A minibinder for a Rhodococcus copper-binding protein

The binder covers a surface made mostly of loops, where methionine, isoleucine, proline and leucine side chains lie among polar groups. This surface belongs to a plastocyanin/azurin family copper-binding protein from Rhodococcus sp. D2-41.

Target sequence: MRNTLGMITVGAALLLGGTACGSTHEAQAPSVPTELPPNTVLVRDMQFTPAHLTVKAGQTVTWKFDDQGIPHDVTGTGQAAGILKSSTIANGTFSYVFKDPGTYDYMCSLHPQMTASVTVVP

Starting minibinder, 68 residues: PYYFYRRVKREYRRNPRRFGNRRFRRQMESMLEAAENRPEIREEYEEAYERQFERMYERMLRYRRRHQ

A model of the two together, with the target as the first chain:
């Protein structure tokens, strides 16, 4: 296992529904058996889920790496280059506190077609 | 070593559209690209890559059976 757990996890100000979008989450039908916690990106099946996540400035995003031993990372691109960077992780998590509004595009450097973004709103 | 990687690479690339929907093909191409472009990672994580290619090969066969 090449999971590096040394990433600093900033105290969990977990905000459910931190998105300022005008959508009210519909009452979930009980038929959705596996939902991610708020502000969590699942790294599985060679993809980031959700591929596009919106959070408020000051919130922590957590990536959960669980792709059956296939290693991945989070590597920022564009304005996120040099900012958003995890180690190579096959099992484990990586967390980052987004302080500044903006769009933070990223990818897995091992699998360049795996791309996603975090949009940070005020 | 690399039994499923080699089988998948050979069979999938002959006719990619025969073996799955767009999501599956995107996943397959990502795995093949990684294995080809980062052989040091393929070697270091050989067991995980082989098991994943085995699962993808099984999905190729299931798709073909359902659509023949």
């Amino acid at each position: 296992m090449r999971n590096t757990l040394g990433m600093i996890t900033v105290g969990a100000a977990l905000l459910l529904g931190g998105t300022a979008c005008g959508s009210t989450h519909e009452a979930q039908a009980p038929s959705v058996p596996t939902e991610l916690p708020p502000n969590t990106v699942l790294v599985r099946d060679m993809q980031f889920t959700p591929a596009h996540l919106t959070v408020k400035a000051g919130q922590t995003v957590t990536w959960k790496f669980d792709d059956q031993g296939i290693p991945h990372d989070v590597t920022g691109t564009g304005q996120a280059a040099g900012i958003l960077k995890s180690s190579t992780i096959a099992n484990g998590t990586f967390s980052y506190v987004f302080k500044d509004p903006g769009t933070y595009d990223y990818m897995c450097s091992l699998h360049p077609q795996m791309t996603a973004s975090v949009t940070v709103v005020p | 070593p690399y039994y499923f990687y080699r089988r998948v690479k050979r069979e999938y690339r002959r006719n990619p559209r025969r073996f799955g929907n767009r999501r599956f093909r995107r996943q397959m191409e990502s795995m093949l690209e990684a294995a080809e472009n980062r052989p040091e990672i393929r070697e270091e994580y050989e067991e995980a890559y082989e098991r994943q290619f085995e699962r993808m090969y099984e999905r190729m066969l299931r798709y073909r059976r359902r659509h023949q």

All structures and changes in binding here are computed, and none has been checked by experiment. Each variant is compared with the parent, the best design so far. Target residues are always marked as such, and all others belong to the binder.

Problem. Is the Q52N and R55T variant predicted to bind more strongly than the starting design?

Solution. No, far more weakly. In the parent's helix 3, Q52 rests against target I70 and R55 hydrogen-bonds to target Q68. The variant has no reliable pose, perhaps because the shorter side chains cannot reach those partners.

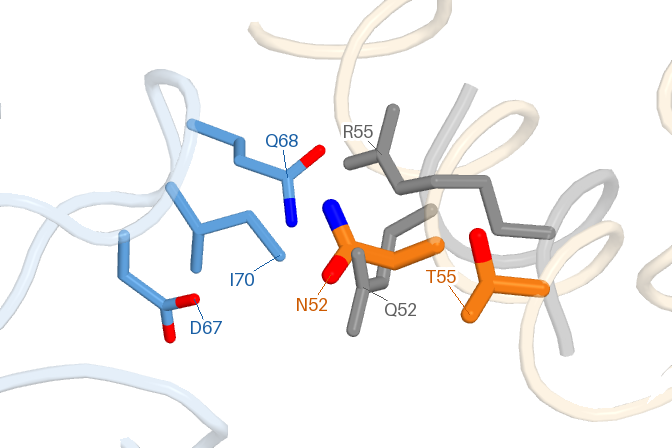
Q52N and R55T near target D67, Q68 and I70, with old side chains gray, new ones orange and target residues blue. In every panel, a dashed line is a polar contact in that particular model; the text counts only contacts that most of the models share.

Problem. Do R23V and A48M leave predicted binding intact?

Solution. No, they impair it severely, and the binder's placement becomes uncertain. Valine cannot reproduce the hydrogen bond from R23 in helix 2 to target Q47. In helix 3, methionine may be too bulky where A48 meets target G69.

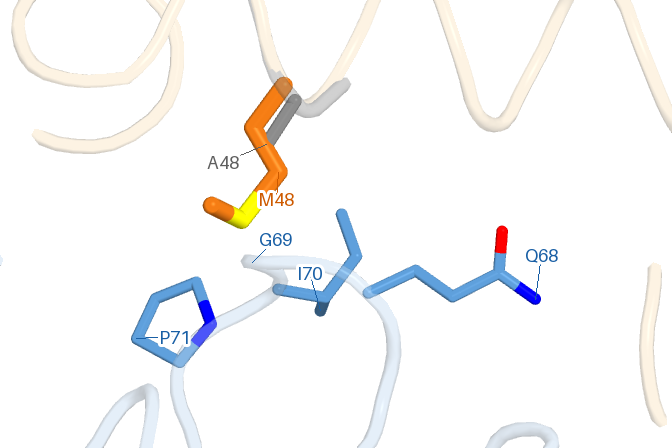
A48M overlaid on the parent's pose, near target G69 and I70.

Problem. Is it true that Q27A and Y45R would leave binding unaffected?

Solution. No, predicted binding drops sharply, with no convincing pose. Q27 in helix 2 only grazes target D45, while Y45 in helix 3 lies against target P71. Aromatic rings pair well with proline, a fit arginine may lose.

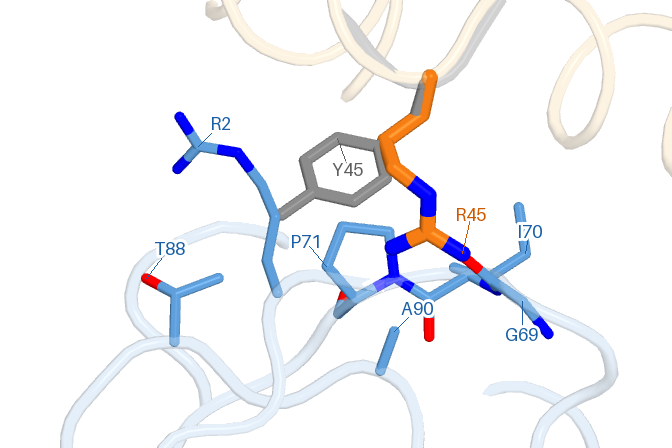
Y45R overlaid on the parent's pose, near target P71, T88 and A90.

Problem. A quick check on R26L with Y49F: gain, loss or wash?

Solution. A large predicted loss. R26 in helix 2 brushes target Q113, and Y49 in helix 3 covers target I70 and P71. Phenylalanine lacks only the hydroxyl, but without a dependable pose the cause stays unclear.

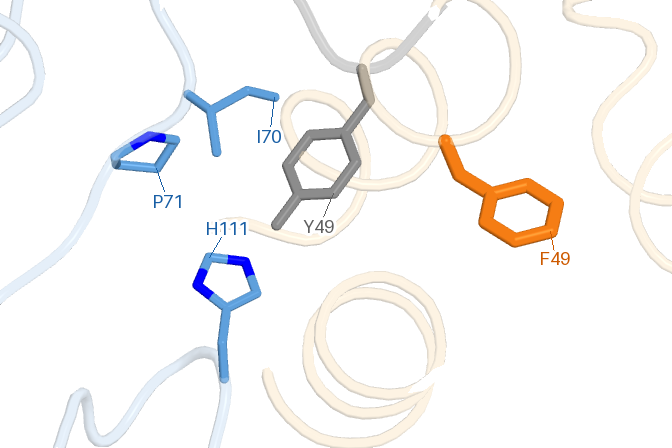
Y49F placed on the parent's pose, beside target I70, P71 and H111.

Problem. How would binding shift if the binder took on R26I and I41L?

Solution. It is predicted to weaken greatly, leaving no settled pose. I41 in helix 3 meets target L110, and leucine's different branching may fit less well there. Replacing R26, close to target Q113, could also matter.

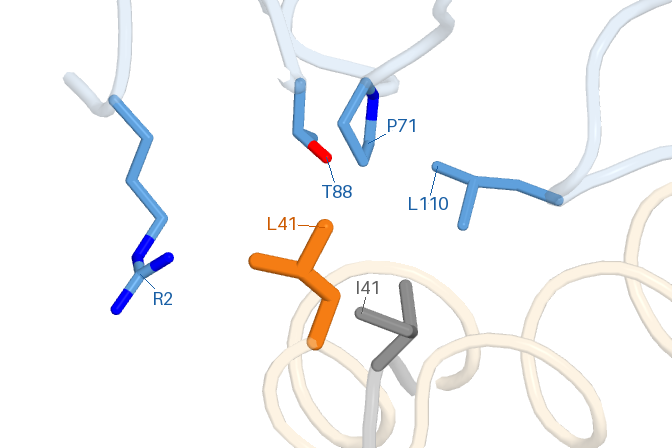
I41L overlaid on the parent's pose, near target P71 and L110.

Problem. After E33D and Y49L, does the binder attach better than before?

Solution. No, it is predicted to attach far less well and cannot be placed reliably. E33 in helix 2 has no lasting target contact to lose. Leucine removes the ring over target I70 and P71, a plausible but unproven cause.

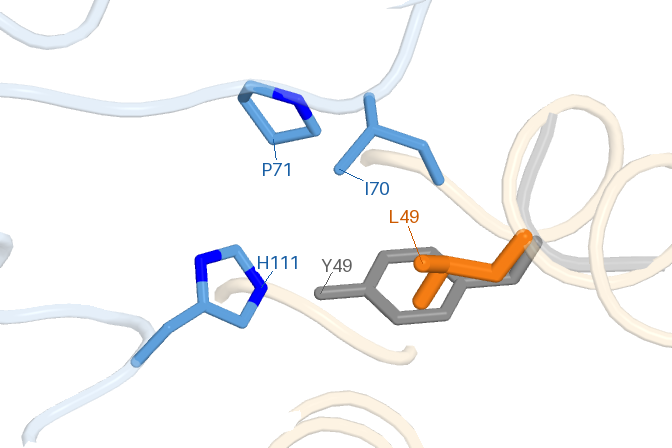
Y49L placed on the parent's pose, beside target I70 and P71.

Problem. Is the V8T and R38H variant a stronger binder than the parent?

Solution. Yes, it is predicted to be far stronger, and it becomes the parent. Position 8 in helix 1 makes no steady target contact either way, while loop position 38 leans on target L110 before and after. A compact, largely neutral ring may suit that leucine better than charged arginine, though the contacts do not settle which swap helps.

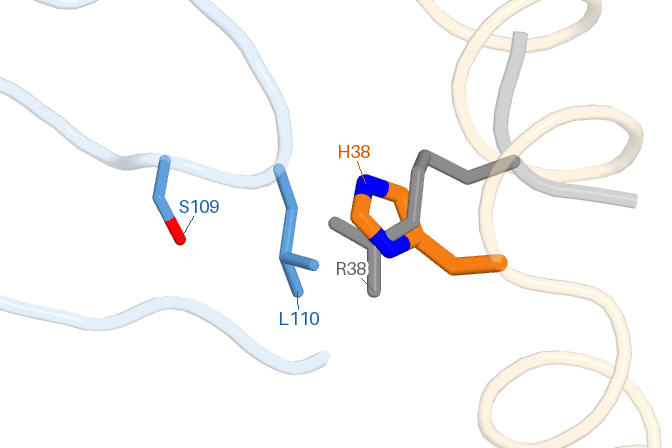
R38H beside target S109 and L110.

Problem. Do A34G and R64E leave predicted binding intact?

Solution. No, they impair it badly, and no trustworthy pose emerges. Glycine removes the methyl group with which A34, in helix 2, skims target L110 and H111. R64E reverses a helix 3 charge that has no regular target partner.

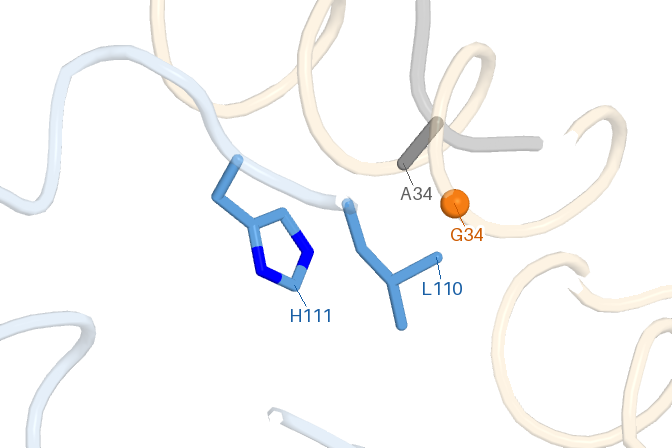
A34G overlaid on the parent's pose, near target L110 and H111.

Problem. Is it true that H38K, I41L and A48P would leave binding unaffected?

Solution. No, predicted binding falls steeply. Positions 38 and 41 still touch target L110, and P48 reaches target I70 as well as target G69. Y49 gains a hydrogen bond to target H111, while Y45 loses target A90. Since most contacts survive, the cost may lie in proline straining helix 3 or in charge returning to position 38.

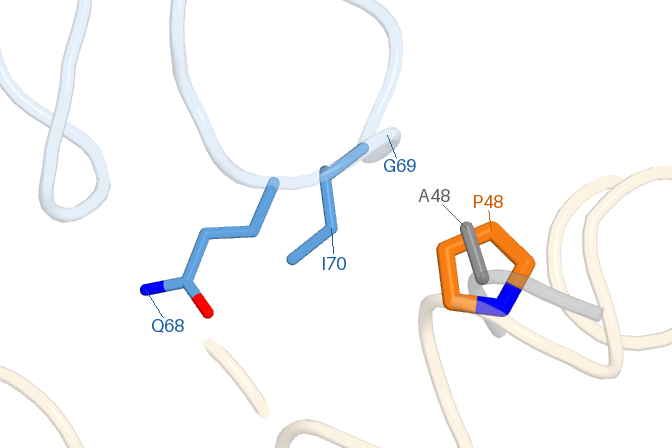
A48P beside target Q68, G69 and I70.

Problem. F4Y with A34G: gain, loss or wash?

Solution. A heavy predicted loss, with the pose unresolved. F4 in helix 1 has no persistent target contact, and A34 touches target L110 and H111 only lightly. Such faint contacts do not explain the result.

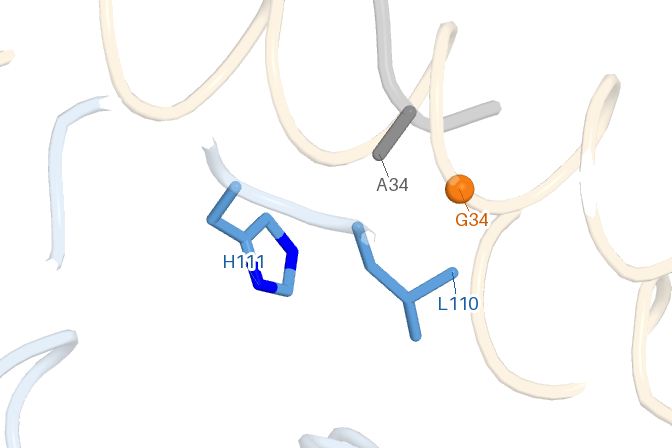
A34G placed on the parent's pose, beside target L110 and H111.

Problem. How would binding shift with R26Q and A34G?

Solution. It is expected to weaken greatly, and no clear pose remains. R26 has no steady target partner in this parent, and A34 merely grazes target L110 and H111, so again the contacts offer little explanation.

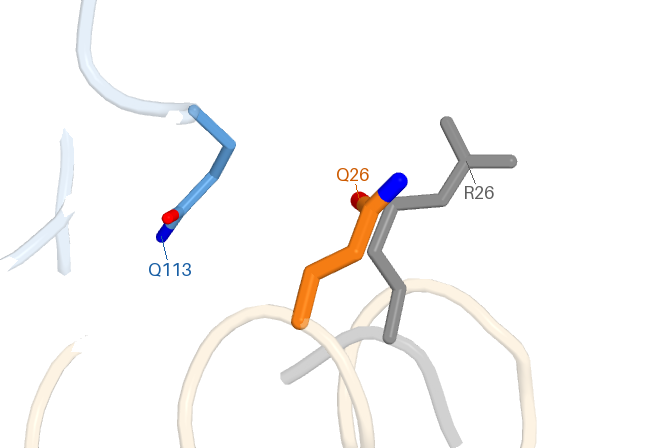
R26Q overlaid on the parent's pose, near target Q113.

Problem. After M31W, Y49W and Q52K, is the binder predicted to attach better?

Solution. No, far less well, with no credible placement. All three original residues touch target I70. M31, in helix 2, also meets target M46, and Y49 meets target P71. Two tryptophans may overcrowd this nonpolar patch, and lysine brings a charge beside it.

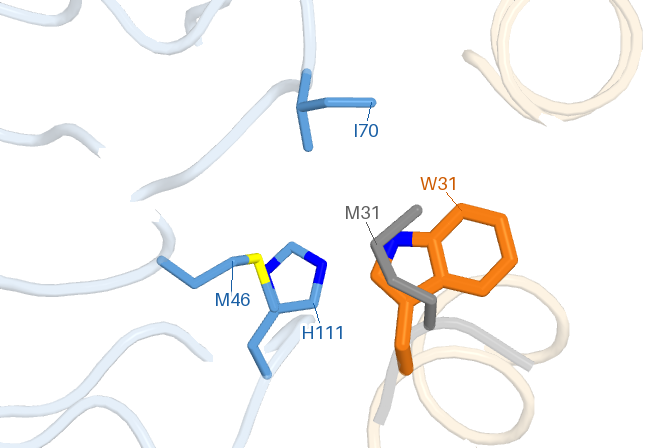
M31W overlaid on the parent's pose, near target M46, I70 and H111.

Problem. Is the F4Y, A34G and E46A variant a stronger binder than the parent?

Solution. Yes, it is predicted to be stronger, and all three swaps carry forward. Positions 4 and 46 lack steady target contacts before and after, G34 still skims target L110 and H111, and E33 gains contact with target P112. F4Y with A34G loses heavily, so E46A in helix 3 makes the difference in this setting. Alanine may steady the helix or remove an unfavorable charge.

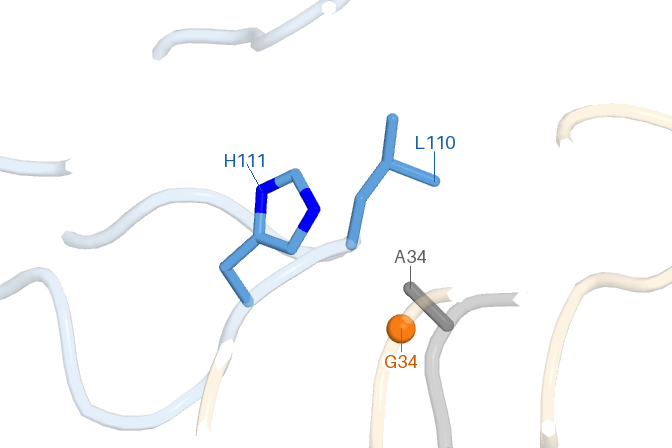
A34G beside target L110 and H111.

Problem. Do A48F and Y49H leave predicted binding intact?

Solution. No, they impair it severely and leave the pose in doubt. Phenylalanine probably needs more room than A48 has against target G69, and histidine offers target I70 and P71 a smaller, more polar ring.

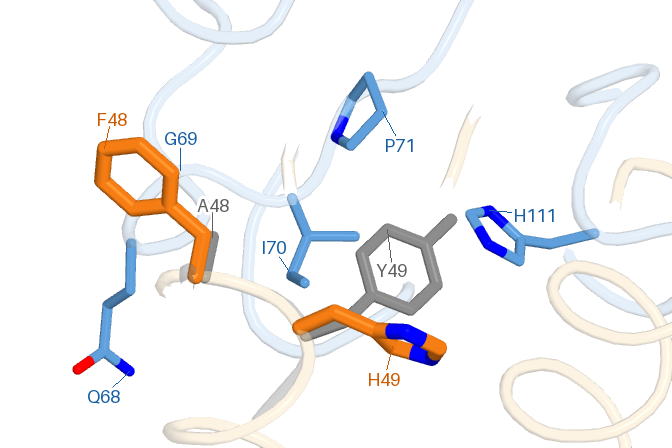
A48F and Y49H overlaid on the parent's pose, near target G69, I70 and P71.

Problem. Is it true that S30T and Q52Y would leave binding unaffected?

Solution. No, predicted binding rises, and this variant becomes the parent. In helix 2, S30 only brushes target M46, H111 and Q113, whereas T30 settles against the first two, plausibly through its added methyl group. Y52 touches target I70 more lightly than Q52 does, and E33 trades target P112 for a hydrogen bond to target Q113. Neither swap can claim sole credit.

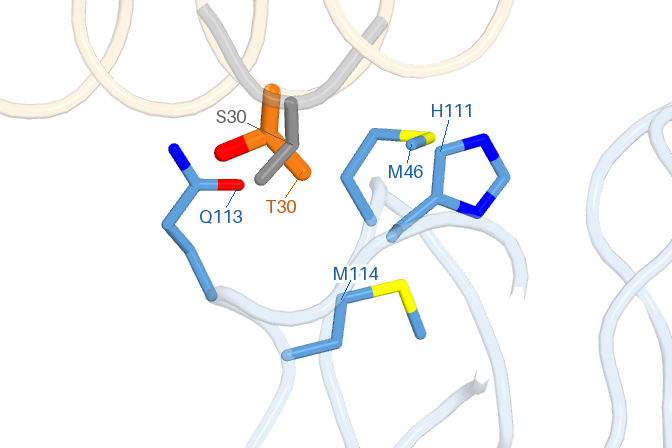
S30T among target M46, H111, Q113 and M114.

Problem. A quick check on Q27Y with A48N: gain, loss or wash?

Solution. A predicted loss. Y27 stays against target D45 and M46 but lacks Q27's hydrogen bond to the backbone of target D45. N48 adds one to the backbone of target G69, I41 gains target P71, and Y52 gains target Q68 and I70. These additions may not repay the lost bond or the cost of burying asparagine.

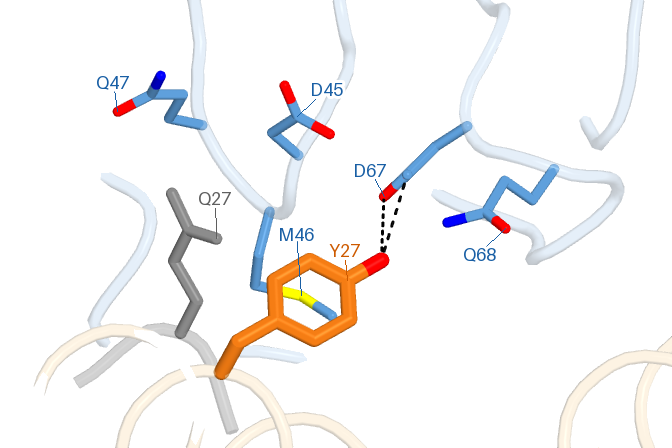
Q27Y near target D45, M46 and Q47.

Problem. How would binding shift if the binder took on Q27M and Y45R?

Solution. It is predicted to weaken sharply, with no reliable pose. Methionine cannot replace Q27's hydrogen bond to target D45, and arginine removes the ring lying on target P71 and A90. Either loss could matter.

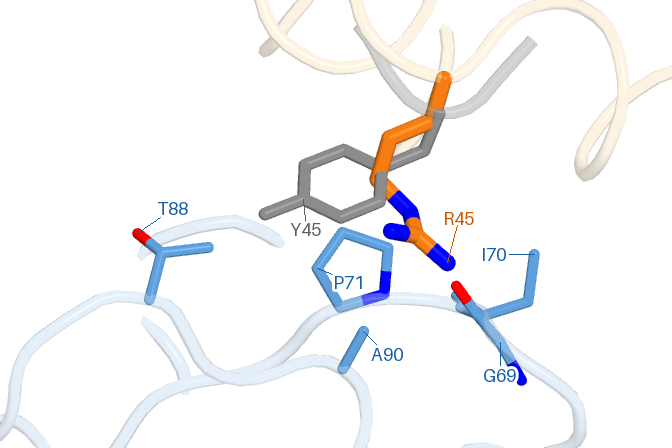
Y45R placed on the parent's pose, beside target P71 and A90.

Problem. After R23Q and E33L, is the binder predicted to attach better?

Solution. No, about as before, so the parent stays. Position 23 grazes target Q47 either way. L33 only brushes target Q113, losing the hydrogen bond, and Q27 loses its bond to target D45. New contacts may compensate: T30 with target M114, I41 with target P71 and Y52 with target M46.

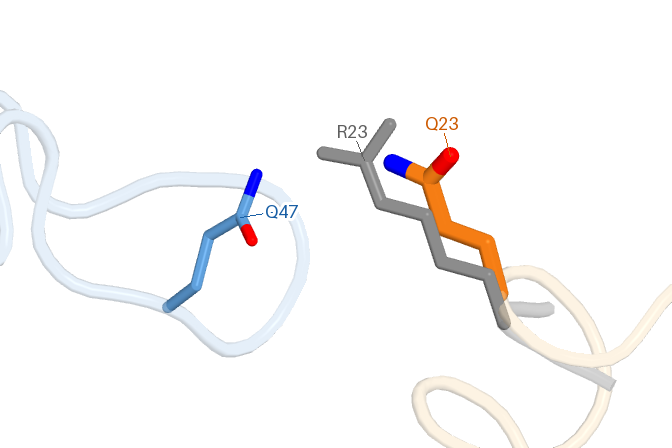
R23Q beside target Q47.

Problem. Is the G34A and Y45F variant a stronger binder than the parent?

Solution. No, it is predicted to be far weaker. Position 34 still skims target L110 and H111, and F45 keeps target P71 and A90. Y52 gains closer contact with target I70, while E33 loses its bond to target Q113. These modest changes do not explain so large a drop.

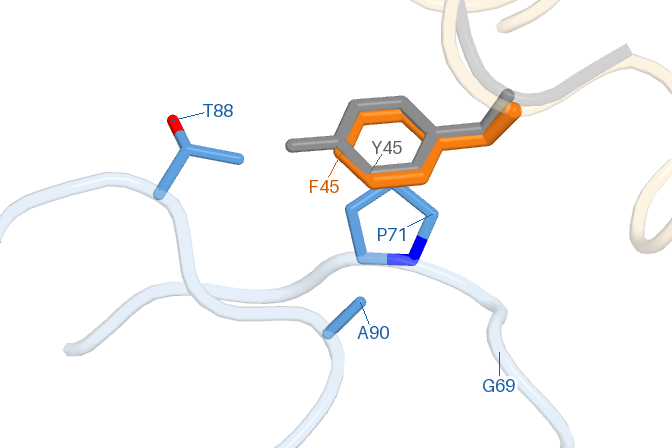
Y45F near target P71, T88 and A90.

The best design overall carries F4Y, V8T, S30T, G34 from the A34G swap, R38H, E46A and Q52Y. Its interface is modelled with confidence, and it is predicted to bind far better than the start.

Final sequence: PYYYYRRTKREYRRNPRRFGNRRFRRQMETMLEGAENHPEIREEYAEAYERYFERMYERMLRYRRRHQ

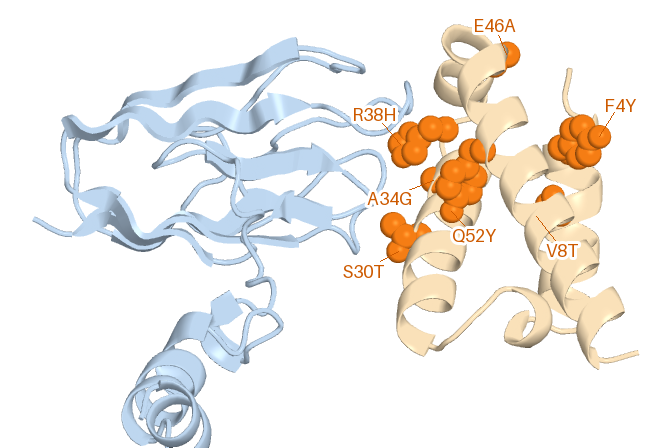
The final complex, with the target pale blue, the binder pale orange and side chains that differ from the start as orange spheres.

On helix 2, the predictions favor a mix of hydrogen bonding and nonpolar contact: Q27 bonding to the backbone of target D45, compact T30 against target M46 and H111, and flexible M31 across target M46 and I70. E33 bonds to target Q113, though it appears replaceable. Around target L110 they favor histidine at 38 and isoleucine at 41. Along the target loop from G69 to P71, they favor a small alanine at 48 flanked by tyrosines at 45 and 49.

The predictions disfavor variants with larger residues or proline at 48, tryptophan at 31, a long positive side chain at 38, or either interface tyrosine replaced, while glycine at 34 depends on the accompanying swaps. Because the swaps come in groups, these preferences for single positions remain inferences.